# Tuning a nanobody against a STAS/SEC14 domain protein

The target was a STAS/SEC14 domain-containing protein from Xanthomonadales, and the binder was a 120-residue nanobody.

Target sequence: MGEASFEVVGDVARFRLTGEQVLESAVQLIADAITRTKEAGLDKLLVDITGIRGIEPPGMSTRLWLMGEWARAGRGHVRTVLVVRREFIDPDRIGVIAGMNSGFISNVFETEPQALDWLLGIRGRDSSKPTSEP

Starting nanobody: QVQLQESGGGLVQPGGSLRLSCAASGLTTDSLLWSWYRQAPGKERELVATTYTGLDFIQYADSVKGRFTISRDNAKNTVSLQMNSLKPEDTAVYYCNLIEFRGPREYNYWGQGTQVTVSS

The two are predicted to dock like this:
């Protein structure tokens, strides 16, 4: 049974999706969270999907499609970061790059601290620059 | 029923130019991932260029960067490949490939191929 939660902590919206999920509905729920963040007057969203089951890591074409859907939902107003399991991260970050070129400011990380660092604009703005030192 | 029609191939001298086109009919969405592939005799089919209608996304094979340009006309459901500074190693059958997204579902289509021959 899949579960979803949306909450605001400080100036960051947080959306968490867990349990059995179907790809199309998960993509739509995340798009809805982006829209909801914008409508609440916020411009930062953290999406945690580390707890989902039933979806395999998507291939290149699917990544382009879902990034297109999320870019349309935010229309450039919501900086969005995802926390995912490692197998979901494209090492070449093609979807992230294509989204950013289209005005969708996003990134993906394995851990919430990394995601929040990027989202808040200190160490996460340049995803190619590692934060190996505490 | 989706069909792809390729055109624009032929024989050209080294340094010359050709423009390939591929038009799709029977589409039900405008969410389209276009690719050009090529296959030379005795070699595996390789990706040449790709573009997606839903994002500002274009990729090229290293061997064609700076010489080939992919472009699309979304109103006509057409993709084109402008090939400049052609070399003998560009000789191949060029295939149009289209993935149409209907939601998350991918429908994959291939053209019949068009011959490009670069010979002095």
């Amino acid at each position: 049974m899949g579960e979803a939660s949306f909450e605001v902590v400080g100036d960051v919206a947080r959306f968490r999706l867990t349990g059995e999920q179907v790809l199309e509905s998960a993509v739509q729920l995340i798009a809805d969270a982006i829209t909801r963040t914008k409508e609440a007057g916020l411009d930062k969203l953290l999406v945690d999907i580390t707890g989902i089951r039933g979806i395999e890591p998507p291939g290149m074409s699917t990544r382009l499609w879902l990034m297109g859907e999320w870019a349309r939902a935010g229309r450039g107003h919501v900086r969005t970061v995802l926390v995912v399991r490692r197998e979901f991260i494209d090492p070449d970050r093609i979807g992230v790059i294509a989204g950013m070129n289209s005005g969708f400011i996003s990134n993906v990380f394995e851990t919430e601290p990394q995601a929040l660092d990027w989202l808040l604009g200190i160490r996460g703005r340049d995803s190619s620059k590692p934060t190996s030192e505490p | 029923q989706v069909q792809l029609q390729e055109s624009g191939g032929g024989l050209v001298q080294p340094g010359g130019s050709l423009r390939l086109s591929c038009a799709a009919s029977g589409l039900t969405t405008d969410s389209l991932l276009w690719s050009w592939y090529r296959q030379a005799p005795g070699k595996e089919r390789e990706l040449v260029a790709t573009t997606y209608t839903g994002l500002d996304f274009i990729q090229y094979a290293d061997s064609v960067k700076g010489r080939f340009t992919i472009s699309r006309d979304n109103a006509k459901n057409t993709v084109s490949l402008q090939m400049n500074s052609l070399k003998p190693e560009d000789t191949a059958v060029y295939y149009c490939n289209l993935i149409e997204f209907r939601g998350p579902r991918e429908y994959n289509y291939w053209g019949q191929g068009t011959q490009v021959t670069v010979s002095s």

The site lay on the target's helices, where Leu64, Trp65, Met67, Ile94 and Ala98 offered a hydrophobic surface, accompanied by polar Glu24, Ser61, Thr62, Asn101 and Ser102. The nanobody reached it with all three binding loops, CDR1 to CDR3. Numbering here is sequential along each chain and follows no antibody scheme.

Each mutant was built on the best design so far, called the incumbent, and compared with it. All structures and binding effects below were computed, and only experiments could confirm them.

## 1. Arginine in place of Tyr52

Tyr52, in the nanobody's CDR2, rested against the target's Leu64 and Trp65. With arginine there, the mutant was predicted to bind far worse and was dropped. No reliable pose emerged, but a flexible, charged side chain probably made a poor substitute for a ring fitted to this hydrophobic patch.

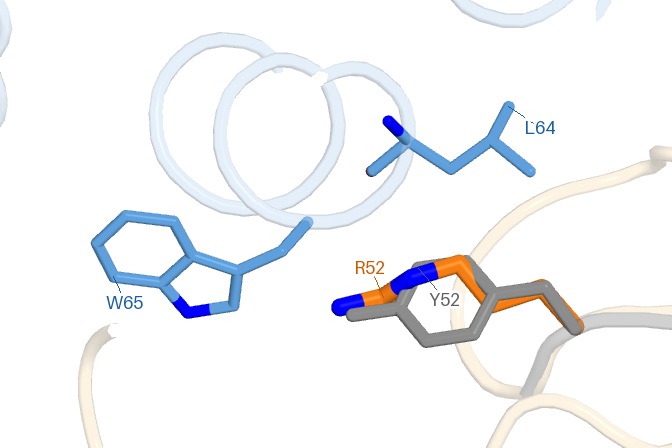
Arginine (orange) in place of Tyr52 (gray), with the target's Leu64 and Trp65 in blue. Throughout, dashed lines are the polar contacts of just the one model drawn; the description keeps to bonds found in a majority of the models.

## 2. Serine in place of Tyr52, phenylalanine in place of Pro104

This mutant changed Tyr52 together with CDR3's Pro104, which touched the target's Glu24 and Trp65. The pair was computed to be highly unfavorable, so the starting design stayed. The nanobody could not be placed with confidence. Losing the tyrosine ring, crowding CDR3 or both could have been responsible.

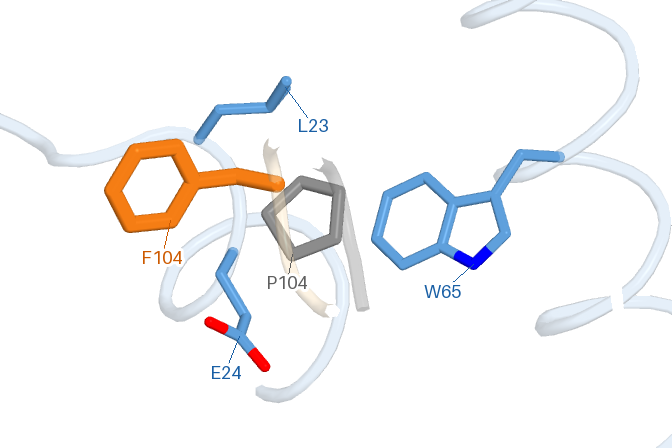
Phenylalanine in place of Pro104, overlaid on the earlier pose beside the target's Leu23, Glu24 and Trp65.

## 3. Alanine in place of Pro104

The same proline, against the target's Glu24 and Trp65, was now changed alone. This mutant was predicted to bind better and became the incumbent. Alanine touched the same residues, so the contacts did not explain the gain. Removing proline's backbone constraint may have let the loop settle more comfortably.

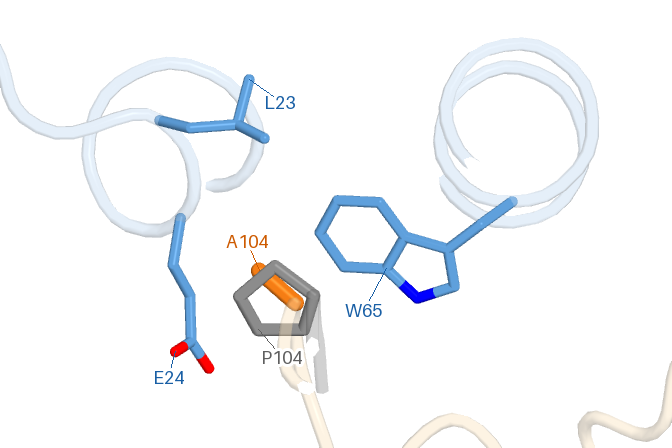
Alanine in place of Pro104, near the target's Leu23, Glu24 and Trp65.

## 4. Isoleucine in place of Leu55

Leu55 in CDR2 nestled among the target's Leu64, Met67, Gly68 and Ala98. The substitution was computed to be unfavorable, and leucine was retained. Isoleucine kept most of those neighbors but exchanged Gly68 for Ser102. It is about as hydrophobic as leucine but branches closer to the backbone, which suggested that shape mattered here.

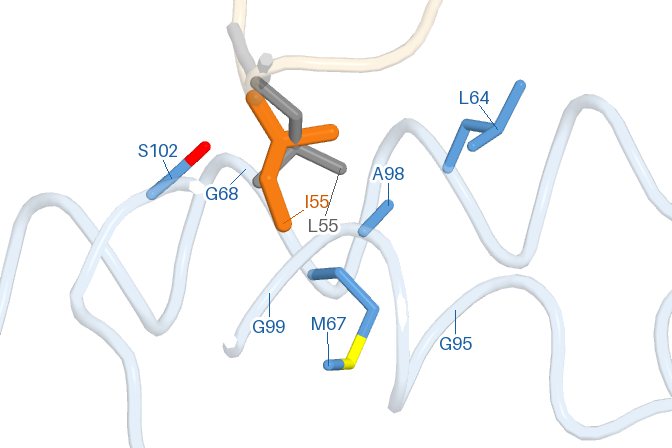
Isoleucine in place of Leu55, among target residues including Leu64, Met67, Gly68, Ala98 and Ser102.

## 5. Lysine in place of Leu33

CDR1 met the target's Ser61 through Leu33. The lysine mutant was predicted to bind much worse, leaving the incumbent unchanged. There was no trustworthy pose to inspect. One plausible cost was bringing a charged amine into the interface, away from water and without an acidic partner.

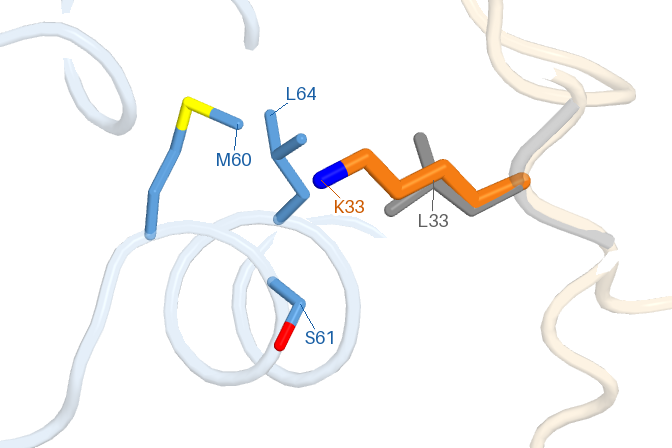
Lysine in place of Leu33, overlaid on the earlier pose beside the target's Met60, Ser61 and Leu64.

## 6. Methionine in place of Phe101

Phe101 in CDR3 lay against the target's Ser61 and Trp65. Methionine was computed to be favorable and joined Ala104 in the incumbent. It preserved both contacts, while Ala104 now also reached the target's Leu23. A flexible hydrophobic chain may have fitted this surface more easily than a rigid ring.

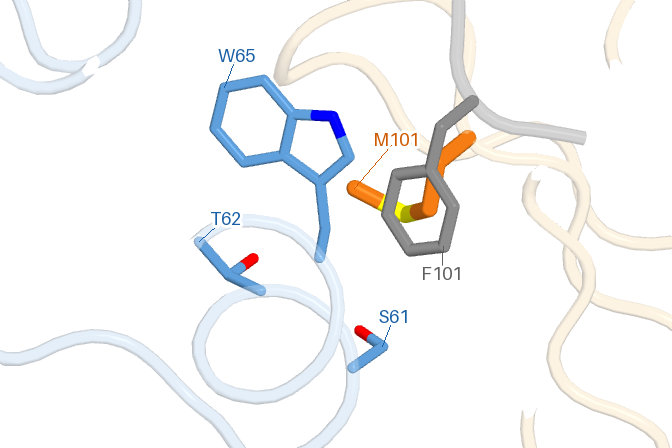
Methionine in place of Phe101, with the target's Ser61, Thr62 and Trp65.

## 7. Isoleucine in place of Thr28

Thr28 belonged to CDR1 but made no lasting contact with the target. Predicted binding was about the same with isoleucine, and the substitution was not kept. The new side chain also stayed clear of the target, which probably explained the indifference.

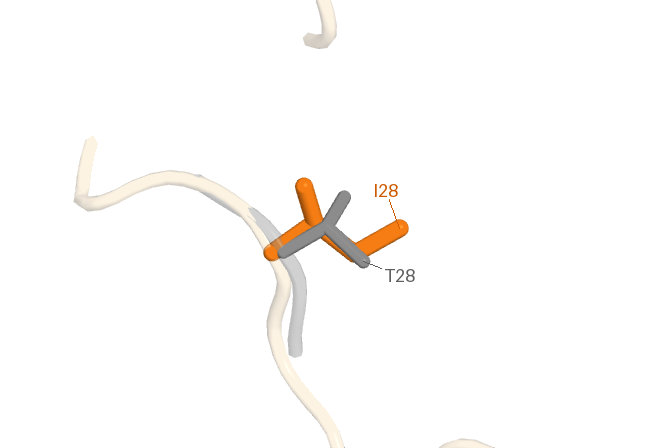
Isoleucine in place of Thr28, with no target residue near enough to draw.

## 8. Lysine in place of Gly54, leucine in place of Asp56

In CDR2, Gly54 had no consistent partner, while Asp56 touched the target's Asn101 and formed a backbone hydrogen bond to its Ser102. The double mutant was predicted to bind better, and both substitutions were carried forward.

Lys54 only grazed the target's Gly68. Leu56 kept the aspartate's interactions and also leaned against Ser102, and the nanobody's Leu33 gained contact with the target's Leu64. Replacing a charge with more packing surface could have helped, but neither substitution was tested alone, so the credit belonged to the pair.

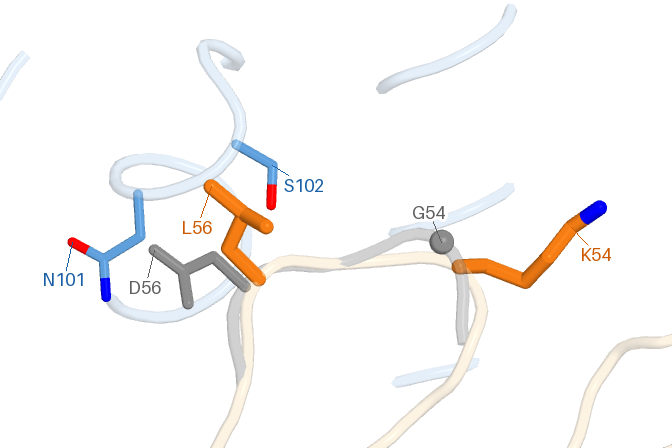
Leucine in place of Asp56 and lysine in place of Gly54, with the target's Asn101 and Ser102.

## 9. Leucine in place of Phe57, aspartate in place of Gly103

Phe57 in CDR2 covered the target's Leu64, Ile94 and Ala98, and Gly103 in CDR3 made a backbone hydrogen bond to its Trp65. Together, the substitutions were computed to be strongly unfavorable and were discarded.

Leu57 no longer reached Ile94. Asp103 kept the hydrogen bond but pressed against the target's Glu24, bringing negative charges together. Lost packing and repulsion were both plausible causes, and this mutant could not separate them.

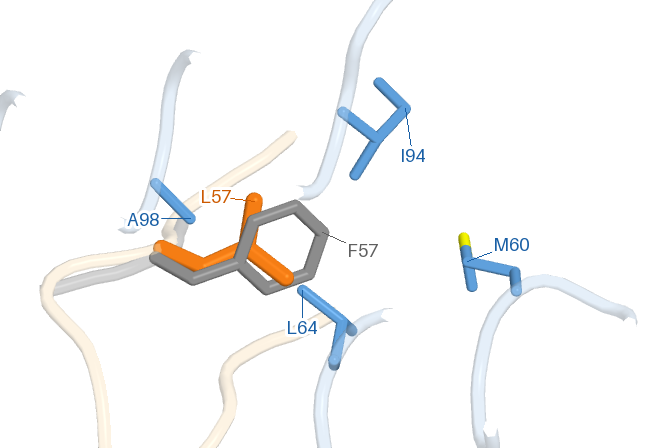
Leucine in place of Phe57, with the target's Met60, Leu64, Ile94 and Ala98.

## 10. Proline in place of Phe57

Here the only change was to Phe57, the ring spanning the target's Leu64, Ile94 and Ala98. The mutant was predicted to bind far worse, so phenylalanine stayed. Its pose was too uncertain to interpret. Proline probably covered much less of the hydrophobic surface and may also have distorted the backbone.

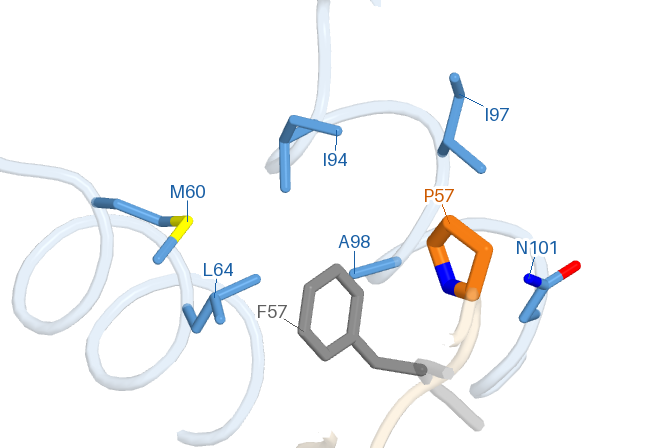
Proline in place of Phe57, with target residues including Leu64, Ile94 and Ala98.

## 11. Histidine in place of Gly103

The nanobody's Gly103 held the target's Trp65 through a backbone hydrogen bond. Histidine was computed to be roughly neutral and was not adopted. It kept that bond while touching and hydrogen bonding to the target's Glu24, but the nanobody's Leu33 lost contact with Leu64. These changes may have offset each other, or the new bond may have offered little over bonding to water.

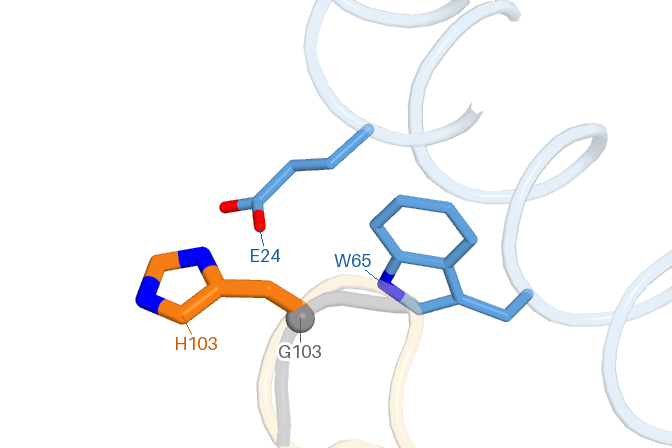
Histidine in place of Gly103, beside the target's Glu24 and Trp65.

## 12. Leucine in place of Gly103

The same glycine, bonded to the target's Trp65, next received a hydrophobic side chain. This mutant was predicted to bind about as well as the incumbent, which kept its place. Leucine lay against the target's Glu24 with the backbone bond intact, and the nanobody's Met101 reached Thr62. That bond seemed to matter more than extra side-chain contact at this position.

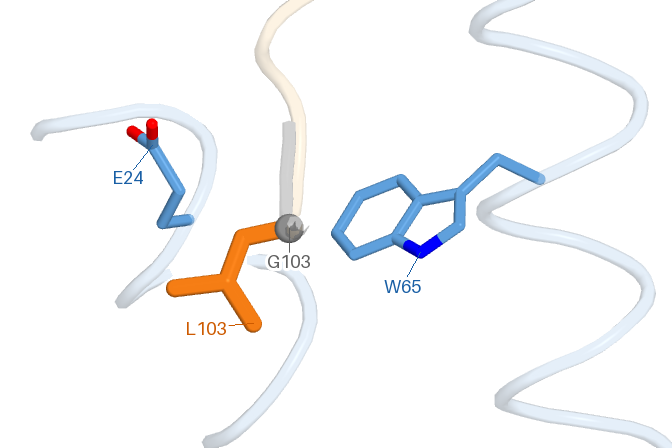
Leucine in place of Gly103, beside the target's Glu24 and Trp65.

## 13. Serine in place of Met101

Met101 in CDR3 sat against the target's Ser61 and Trp65. Serine was computed to be very unfavorable, and methionine remained.

Ser101 formed a hydrogen bond to Ser61 but gave up Trp65. Nearby, Gly103 lost its bond to Trp65, and Ala104 came away from Glu24 and Trp65. There were gains too: the nanobody's Tyr52 hydrogen bonded to the Trp65 backbone, its Lys54 formed a salt bridge with the target's Glu69, and its Glu106 rested on Ser61. These apparently could not make up for CDR3's loosened hold around the tryptophan.

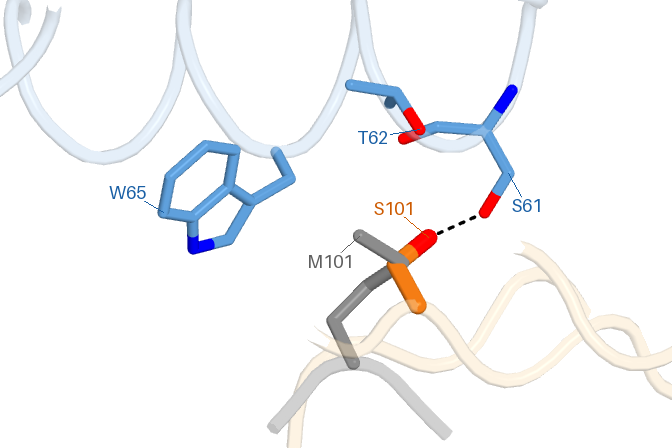
Serine in place of Met101, with the target's Ser61, Thr62 and Trp65.

## 14. Tryptophan in place of Tyr52

This substitution enlarged the CDR2 ring that lay on the target's Leu64 and Trp65. The mutant was predicted to bind much worse and was set aside.

Tryptophan touched the same residues, and the nanobody's Met101 picked up the target's Thr62. However, Leu33 and Leu55 both lost the target's Leu64, and Leu56 no longer leaned on Ser102. The larger ring probably displaced its neighbors, so being aromatic was not enough.

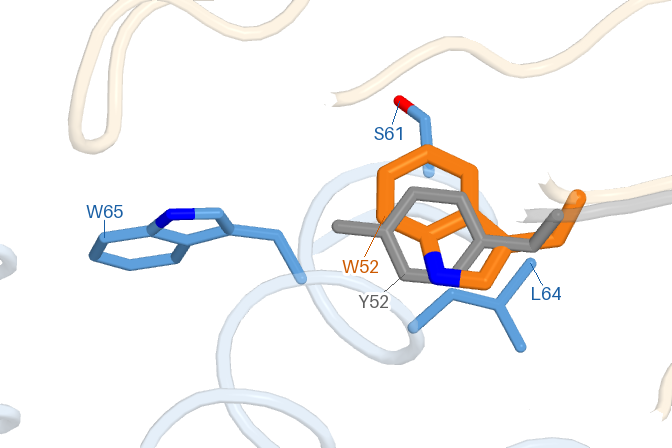
Tryptophan in place of Tyr52, with the target's Ser61, Leu64 and Trp65.

## 15. Isoleucine in place of Leu55, phenylalanine in place of Ala104

Leu55 in CDR2 contacted the target's Leu64, Met67, Gly68 and Ala98, while Ala104 in CDR3 met its Leu23, Glu24 and Trp65. The combination was computed to be highly unfavorable, and the incumbent stood.

Ile55 again traded Gly68 for Ser102, and neighboring Leu56 lost its packing against that serine. Phe104 kept alanine's partners. Isoleucine had been unfavorable alone in an earlier design and likely contributed, but phenylalanine's share remained unresolved.

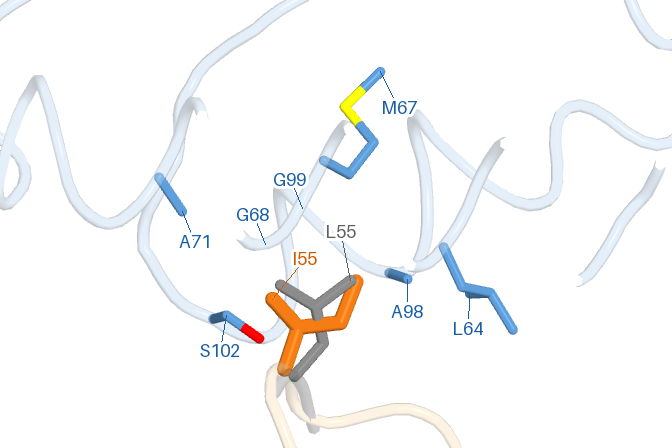
Isoleucine in place of Leu55, among target residues including Leu64, Met67, Gly68, Ala98 and Ser102.

## What this target wants from a binder

The best design was mutant 8, which was predicted to bind far better than the start and had a confidently modelled interface. It carried lysine in place of Gly54, leucine in place of Asp56, methionine in place of Phe101 and alanine in place of Pro104.

Final nanobody: QVQLQESGGGLVQPGGSLRLSCAASGLTTDSLLWSWYRQAPGKERELVATTYTKLLFIQYADSVKGRFTISRDNAKNTVSLQMNSLKPEDTAVYYCNLIEMRGAREYNYWGQGTQVTVSS

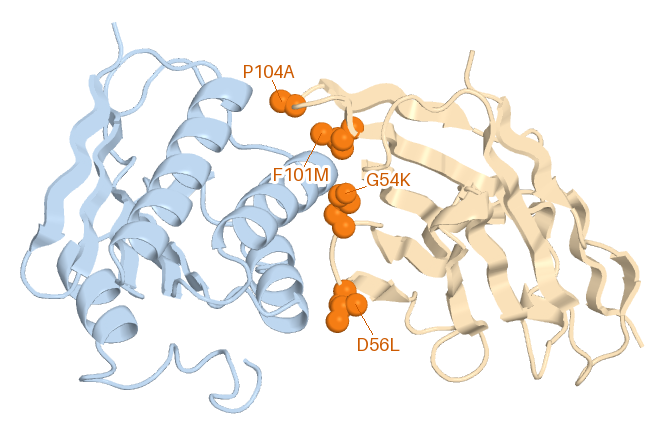
The final complex, with the target in pale blue, the nanobody in pale orange and the substituted side chains as orange spheres.

The predictions favored closely fitted hydrophobic side chains around the target's Leu64 and Trp65. In CDR1 and CDR2, that meant leucine at 33, tyrosine at 52, leucine at 55 and a phenylalanine at 57 that reached the target's Ile94. Lys54 and Leu56 were favored as a pair, with the backbone bond to the target's Ser102 preserved.

In CDR3, they favored flexible, hydrophobic methionine at 101 and small alanine at 104. Position 103 supplied a backbone bond to Trp65 and tolerated histidine or leucine without benefit. The nanobody's Ile99 touched the target's Ser61, and Glu106 hydrogen bonded to Ser61 and Thr62, though neither position was varied.

The predictions disfavored positive charge at 33 or 52, a larger ring at 52, isoleucine's branching at 55, proline at 57 and a short polar residue at 101. An acid facing the target's Glu24 and a bulky ring at 104 were suspect, but appeared only in double mutants. Overall, predicted binding seemed to depend more on preserving the hydrophobic fit than on adding polar contacts.